The binder covers a patch of the CRISPR-associated endoribonuclease Cas2 from Helicobacter pullorum made of helical surface, an adjoining turn and the chain's C-terminal tail. Structure predictions, not measurements, underlie every contact and every conclusion about binding here.

Target sequence: MNYLITYDIKSNKKRKKVSDFLDGYGLRVNLSVYECQLTKKALKEIKTNLKKILNRKTDSIRLYRICKNCNNKSKSIGKGKEPFAPIDLNF

The starting binder, a 94-residue minibinder with three helices: GLEREFRRVKRELRRGYREFREFAKRHDYEDAEMLYNMILNVVMAGRRVRFYLRELEEIDDEEEWRENLRDIRENMRKFREALREFRETLRELQ

Predicted structure:
Amino acid sequence: MNYLITYDIKSNKKRKKVSDFLDGYGLRVNLSVYECQLTKKALKEIKTNLKKILNRKTDSIRLYRICKNCNNKSKSIGKGKEPFAPIDLNF
Amino acid sequence: GLEREFRRVKRELRRGYREFREFAKRHDYEDAEMLYNMILNVVMAGRRVRFYLRELEEIDDEEEWRENLRDIRENMRKFREALREFRETLRELQ
Repeated sequence: MNYLITYDIKSNKKRKKVSDFLDGYGLRVNLSVYECQLTKKALKEIKTNLKKILNRKTDSIRLYRICKNCNNKSKSIGKGKEPFAPIDLNF
Repeated sequence: GLEREFRRVKRELRRGYREFREFAKRHDYEDAEMLYNMILNVVMAGRRVRFYLRELEEIDDEEEWRENLRDIRENMRKFREALREFRETLRELQ
């Protein structure tokens, strides 16, 4: 299942924790935007953990499910994707 | 313990990635793309292990500590499994 996850988090510490967490589930495509390919179990894990991190009074996280056909028709403009871009193995 | 095993699996991943880089120079784009995506999955699994290992240092509550430890162990198993699948596939394609 393809998901776009966007977030608006006030605390710098919590925002970093969310990005560190989401780095295990998808690719960061903009400052507060992740593209994720998720199983049902992984989606449940994300929802559970993000609830623990965020402040429900000040923060928001949106999860948009993108159908396979819609994802295939999606395009980007600007910096192009390089085949087999180097992977950061420092974690 | 878990941190020692985590470091060992990361070293194996780094070695496997170097082998993939050489493989990609000599083989079909489709095979290389499949292996590259497998590596991304291994890295993501490893990043999940790192996340929970770091969380463990800040947990005072016994119940939260045990939950976090279960998450570490589950993600460590997935990390090892993903690396094994990548290495087996790389071996089969050579």

Every swap is in the binder. Each mutant is built from and compared with the working design, the best so far.

## Positions 36, 50 and 79

What happens with Y36→D, R50→E and F79→L? Y36 lies against target F84, A85 and I87 and hydrogen-bonds to A85's backbone, while R50 and F79 touch target F91.

The mutant is predicted to bind far more weakly and has no reliable pose. A short, charged aspartate probably cannot replace tyrosine along the hydrophobic tail.

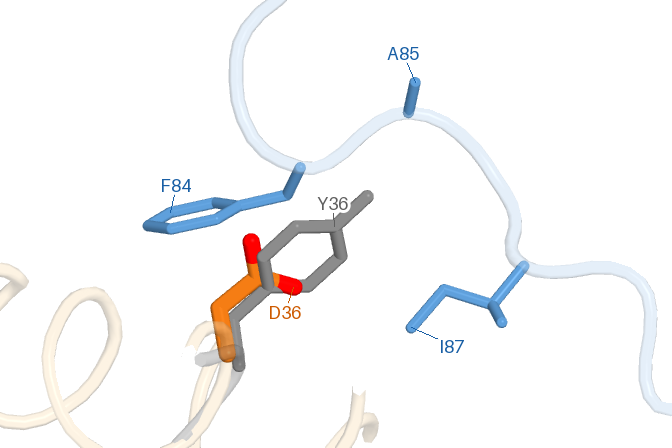
Y36→D overlaid on the earlier pose, with the old side chain gray, the new one orange and target F84, A85 and I87 blue. Dashes in these pictures mark polar contacts in a single prediction; only those that persist from model to model count as bonds in the text.

## Positions 40, 44 and 74

How do L40→I, M44→E and E74→N fare? L40 touches target I87, M44 covers the target's G24–G26 turn, and E74 forms a salt bridge with target K41.

The calculation strongly disfavors them and finds no dependable pose. Placing charge against the turn and removing the salt bridge could both contribute.

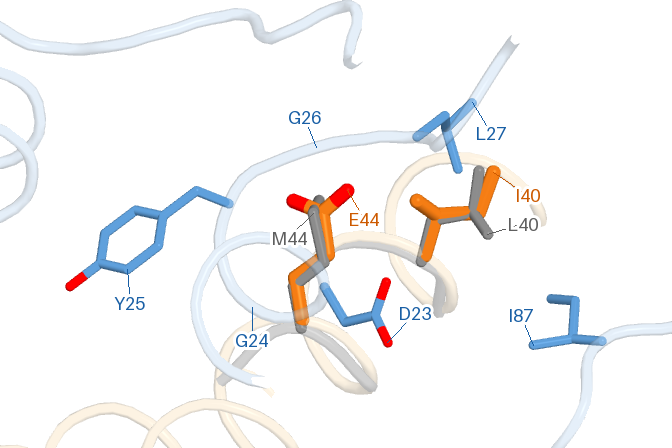
M44→E and L40→I overlaid on the earlier pose, near target D23–L27 and I87.

## Positions 40, 44 and 47

What about L40→M, M44→K and R47→N? L40 meets target I87 and M44 the turn; R47 touches target D23 and F91 and hydrogen-bonds to the backbone of target D88.

This is expected to be a much weaker binder, with its placement uncertain. Asparagine is probably too short to link helix and tail as arginine does.

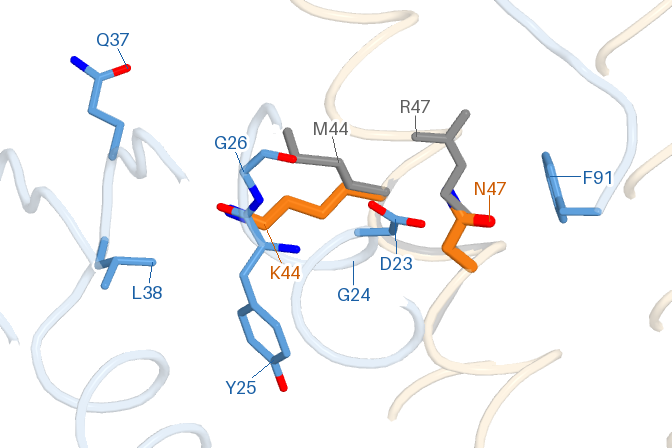
M44→K and R47→N overlaid on the earlier pose, near target D23–G26 and F91.

## Positions 41, 44 and 72

What follows from N41→E, M44→F and I72→A? Only M44, on the turn, has steady target contacts.

The mutant is predicted to bind more tightly and becomes the working design. The pose shifts: F44 lies against target Y25, L38 and A42, and E41 hydrogen-bonds to target T39, while some tail contacts go. The ring may fill this surface better than methionine, though no swap is isolated.

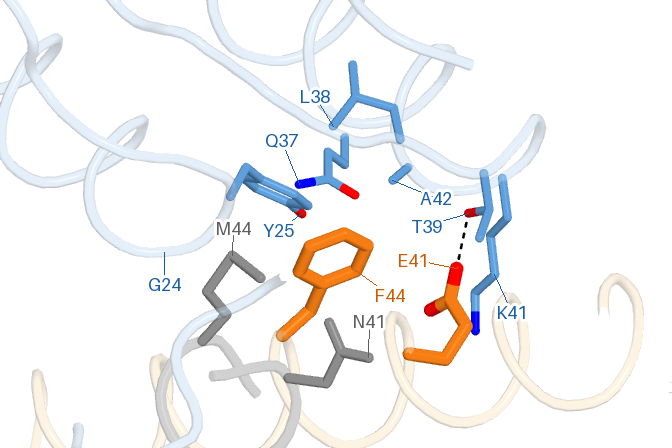
M44→F and N41→E near target Y25, L38, T39 and A42.

## Positions 13, 48 and 50

Where do L13→I, R48→M and R50→E lead? L13 and R50 touch target F91, and R48 grazes target Y25 and E45.

The combination is heavily disfavored by the calculation. I13 keeps its contact and M48 settles against target F21 and Y25, but E50 hardly reaches F91. Glutamate may be repelled by the target's nearby terminal carboxylate.

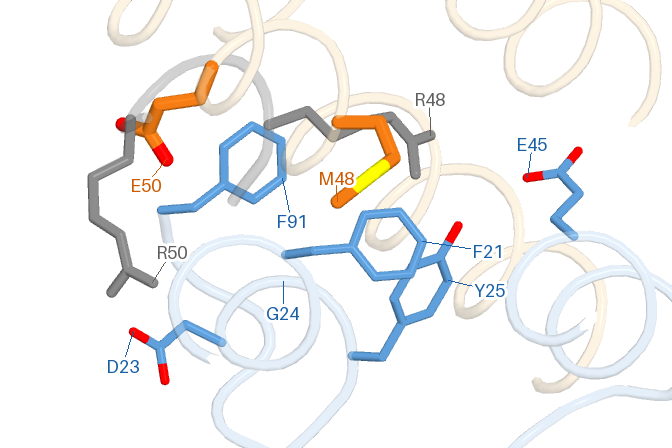
R48→M and R50→E near target F21, Y25, E45 and F91.

## Positions 44 and 59

What do F44→M and I59→A do? F44 touches target Y25, L38 and A42; I59, in a loop, has no steady target contact.

Predicted binding is far weaker, and no trustworthy pose emerges. Restoring methionine may remove useful ring packing, although I59 could matter to the binder's own fold.

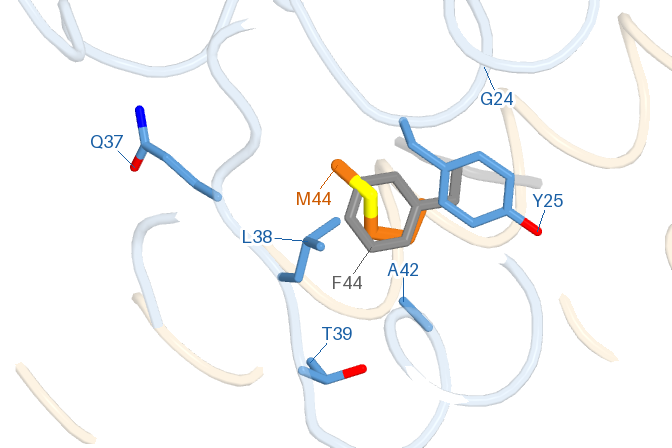
F44→M near target Y25, L38 and A42.

## Positions 9, 10 and 23

How does the binder take V9→A, K10→L and F23→L? Only K10 steadily contacts the target, resting on F91 and hydrogen-bonding to its backbone.

It is predicted to bind about as tightly as before, so the working design stays. L10 still touches F91, while binder L13 and F79 lose it. The hydrogen bond appears dispensable.

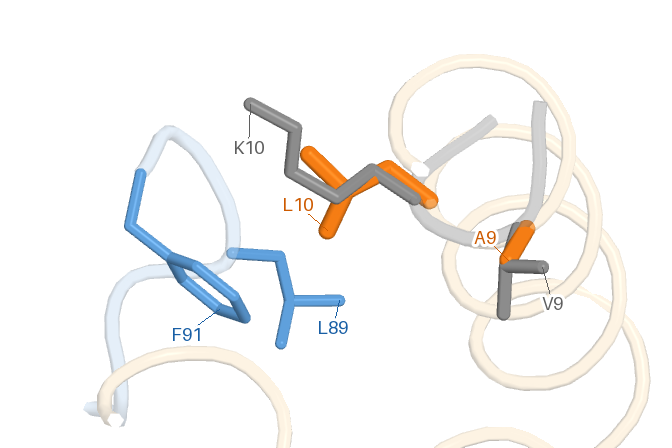
K10→L and V9→A near target L89 and F91.

## Positions 6, 10 and 14

What comes of F6→Y, K10→H and R14→Y? F6 and K10 hold target F91, and R14 touches target L89.

The mutant is expected to be a weaker binder. In a shifted pose, Y6 and H10 lose steady contact, while Y14 and binder Y17 meet F91. These more polar rings at 6 and 10 may suit the target's phenylalanine less well.

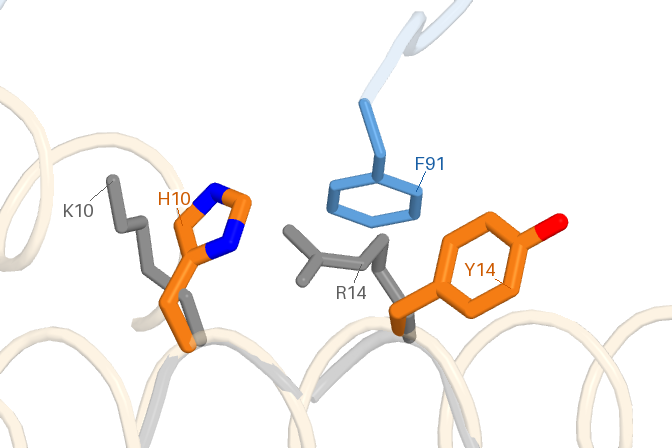
R14→Y and K10→H near target F91, with the old binder overlaid on the new pose.

## Positions 37 and 40

What is the effect of N37→E and L40→K? N37 touches target T39, and L40 touches target Q37, T39 and I87.

The calculation favors this mutant, which becomes the working design. E37 has no steady contact and K40 only brushes I87, but the pose shifts: binder Y17 regains target I87, binder F20 meets target F84, and F44 sits over the turn. Releasing the T39 region may let the binder grip the tail better.

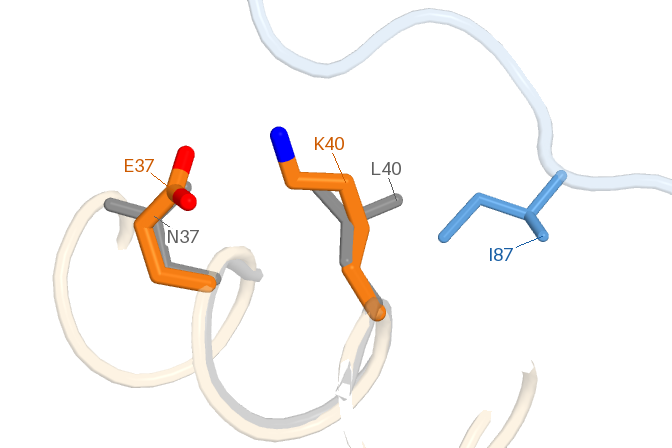
L40→K and N37→E near target I87, with the old binder overlaid on the new pose.

## Positions 29, 44 and 59

How do Y29→K, F44→R and I59→L turn out? Y29 touches target F84, F44 spans target G24–L27, and I59 has no steady partner.

A much weaker binder is expected. K29 scarcely meets F84, R44 covers only G24 and Y25, and binder R47 loses its hydrogen bond to target D23's backbone. Flexible, charged chains probably pack less well here than flat rings.

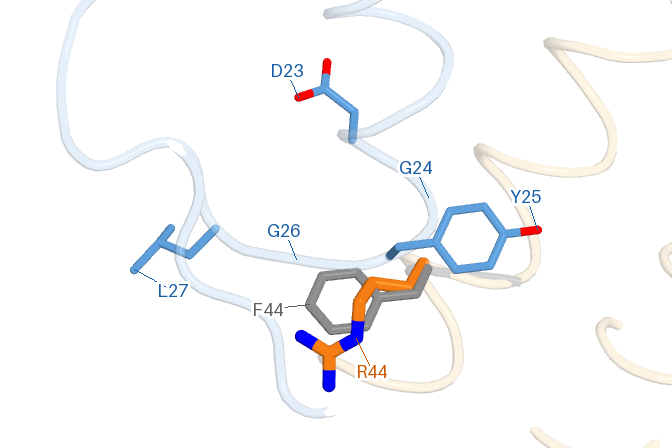
F44→R near target D23–L27.

## Positions 10, 17 and 48

What happens under K10→W, Y17→M and R48→W? K10, Y17 and R48 hydrogen-bond to the backbones of target F91, I87 and G24 respectively, and pack against them too.

The mutant is predicted to bind much more weakly, with no credible pose. Methionine lacks tyrosine's hydroxyl, and the tryptophans may crowd the interface.

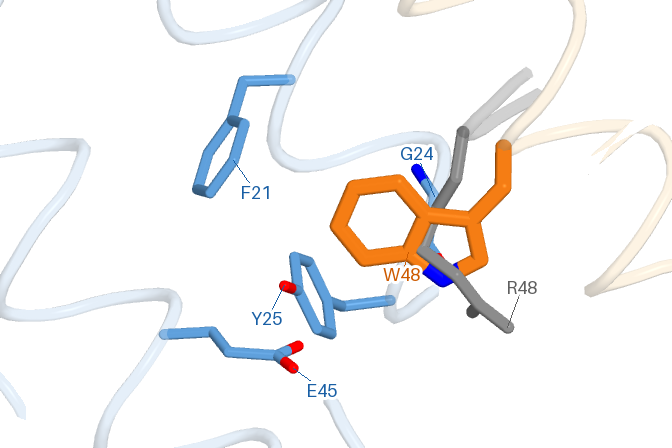
R48→W near target F21, G24, Y25 and E45.

## Positions 10, 28 and 78

What about K10→L, D28→S and K78→E? K10 packs on and hydrogen-bonds to target F91, D28 has no steady contact, and K78 sits near the like-charged target K41.

This is expected to be a stronger binder, and it becomes the working design. L10 keeps touching F91, S28 stays free, and E78 forms a salt bridge with K41. Since an earlier mutant with K10→L came out level, turning repulsion into attraction is the likeliest explanation.

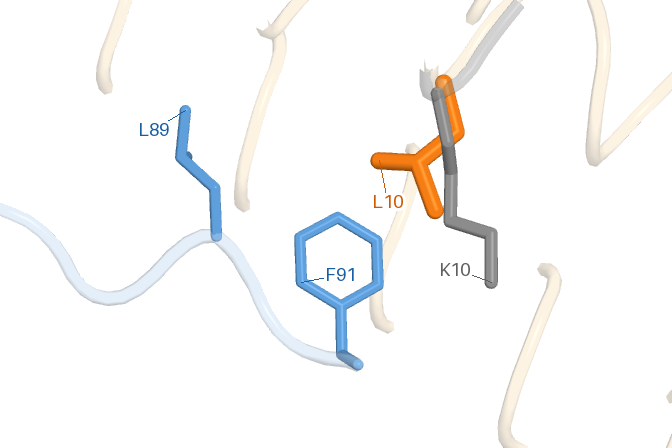
K10→L near target L89 and F91.

## Positions 10 and 40

How do L10→V and K40→F compare? L10 touches target F91, while K40 just skims target L27 and I87.

They are strongly disfavored by the calculation. V10 still meets F91 and F40 presses on I87, but binder R14 and Y17 lose their hydrogen bonds to the tail's backbone. The bulky ring may displace the tail.

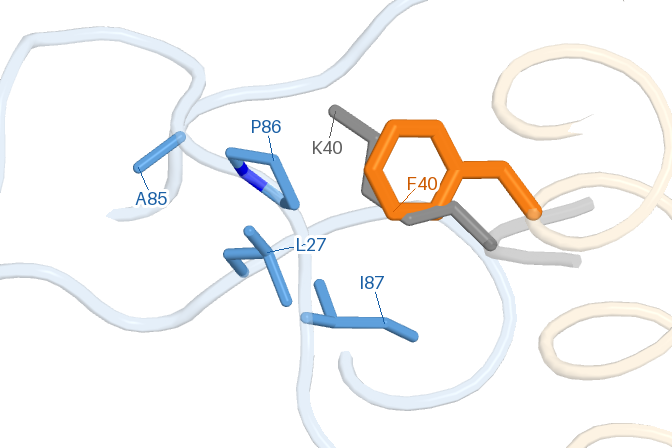
K40→F near target L27 and A85–I87.

## Positions 46, 47 and 51

What results from G46→V, R47→W and F51→I? G46 grazes target F91, R47 hydrogen-bonds to the backbones of target D23 and D88, and F51 rests on target K17, D20 and F21.

Binding is predicted to be far weaker, and the pose is unresolved. Tryptophan probably cannot reproduce arginine's bridge, and isoleucine offers less surface than phenylalanine.

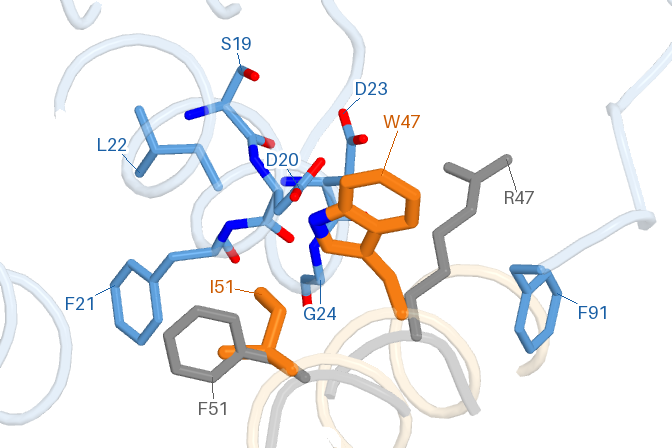
R47→W and F51→I overlaid on the earlier pose, near target S19–G24 and F91.

## Positions 43 and 44

What do V43→I and F44→E bring? V43 touches target I87 and L89, and F44 covers target G24–L27.

The calculation sharply disfavors the pair and cannot place the binder reliably. Glutamate is the likelier cause, trading a ring for a negative charge near backbone carbonyls and target D23.

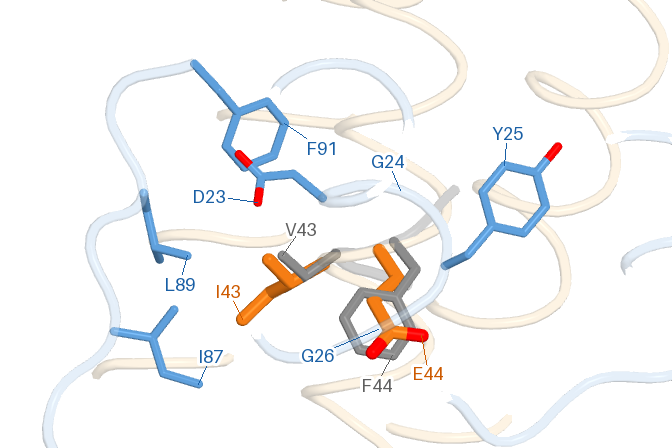
F44→E and V43→I near target D23–G26, I87 and L89.

## Positions 44, 55 and 59

How do F44→A, E55→M and I59→A play out? F44 covers the turn, E55 forms a salt bridge with target K17, and I59 has no steady contact.

The mutant is expected to be a far weaker binder. The pose shifts, none of the new residues steadily touches the target, and binder R48 loses target G24. Both the lost ring and the lost charge pair probably contribute.

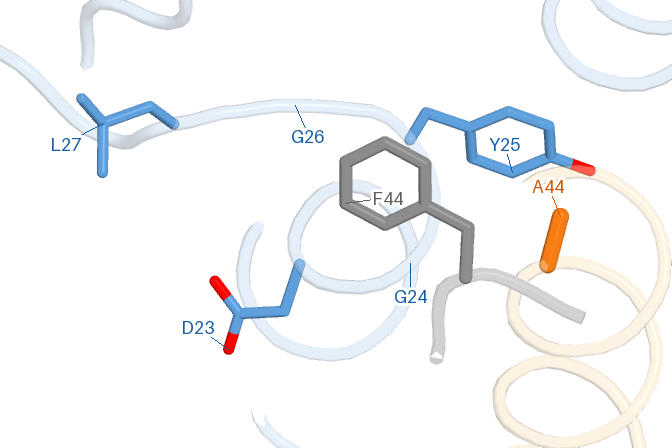
F44→A near target D23–L27.

## What the target wants

The best design carries K10→L, D28→S, N37→E, L40→K, N41→E, M44→F, I72→A and K78→E. It is predicted to bind far more tightly than the start, with a confidently modelled interface.

Final sequence: GLEREFRRVLRELRRGYREFREFAKRHSYEDAEMLYEMIKEVVFAGRRVRFYLRELEEIDDEEEWRENLRDARENMREFREALREFRETLRELQ

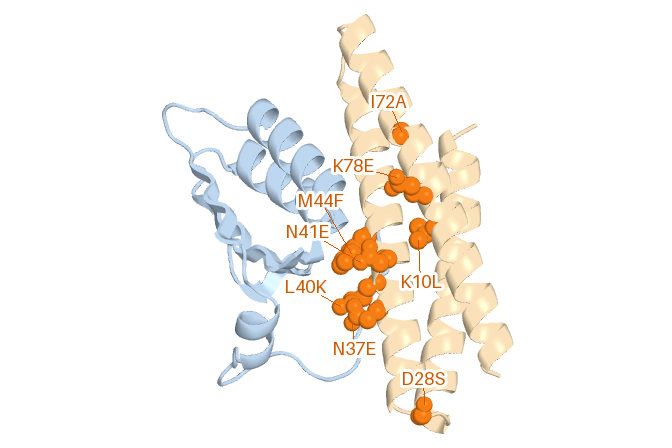
The final complex, with the target pale blue, the binder pale orange and side chains that differ from the start as orange spheres.

Swaps always come in groups, so individual preferences are inferences. The predictions favor a hydrophobic cradle for the target's tail: binder F20, Y29 and Y36 around F84, V43 against I87 and L89, and F6, L10 and the long R50 side chain against F91. Binder R14, Y17 and Y36 secure the tail's backbone with hydrogen bonds.

On the target's helix and turn, they favor phenylalanine at binder positions 44 and 51, with arginines at 47 and 48 bonding to backbone. Binder glutamates suit the target's lysines: E55 pairs with K17, E67 with K52, and E74 and E78 with K41.

The calculations disfavor mutants with a small or charged residue at binder position 44, a bulky ring at 40, glutamate at 50, or replacements for Y17, Y36, R47 or R48. They also suggest avoiding positive charge beside target K41.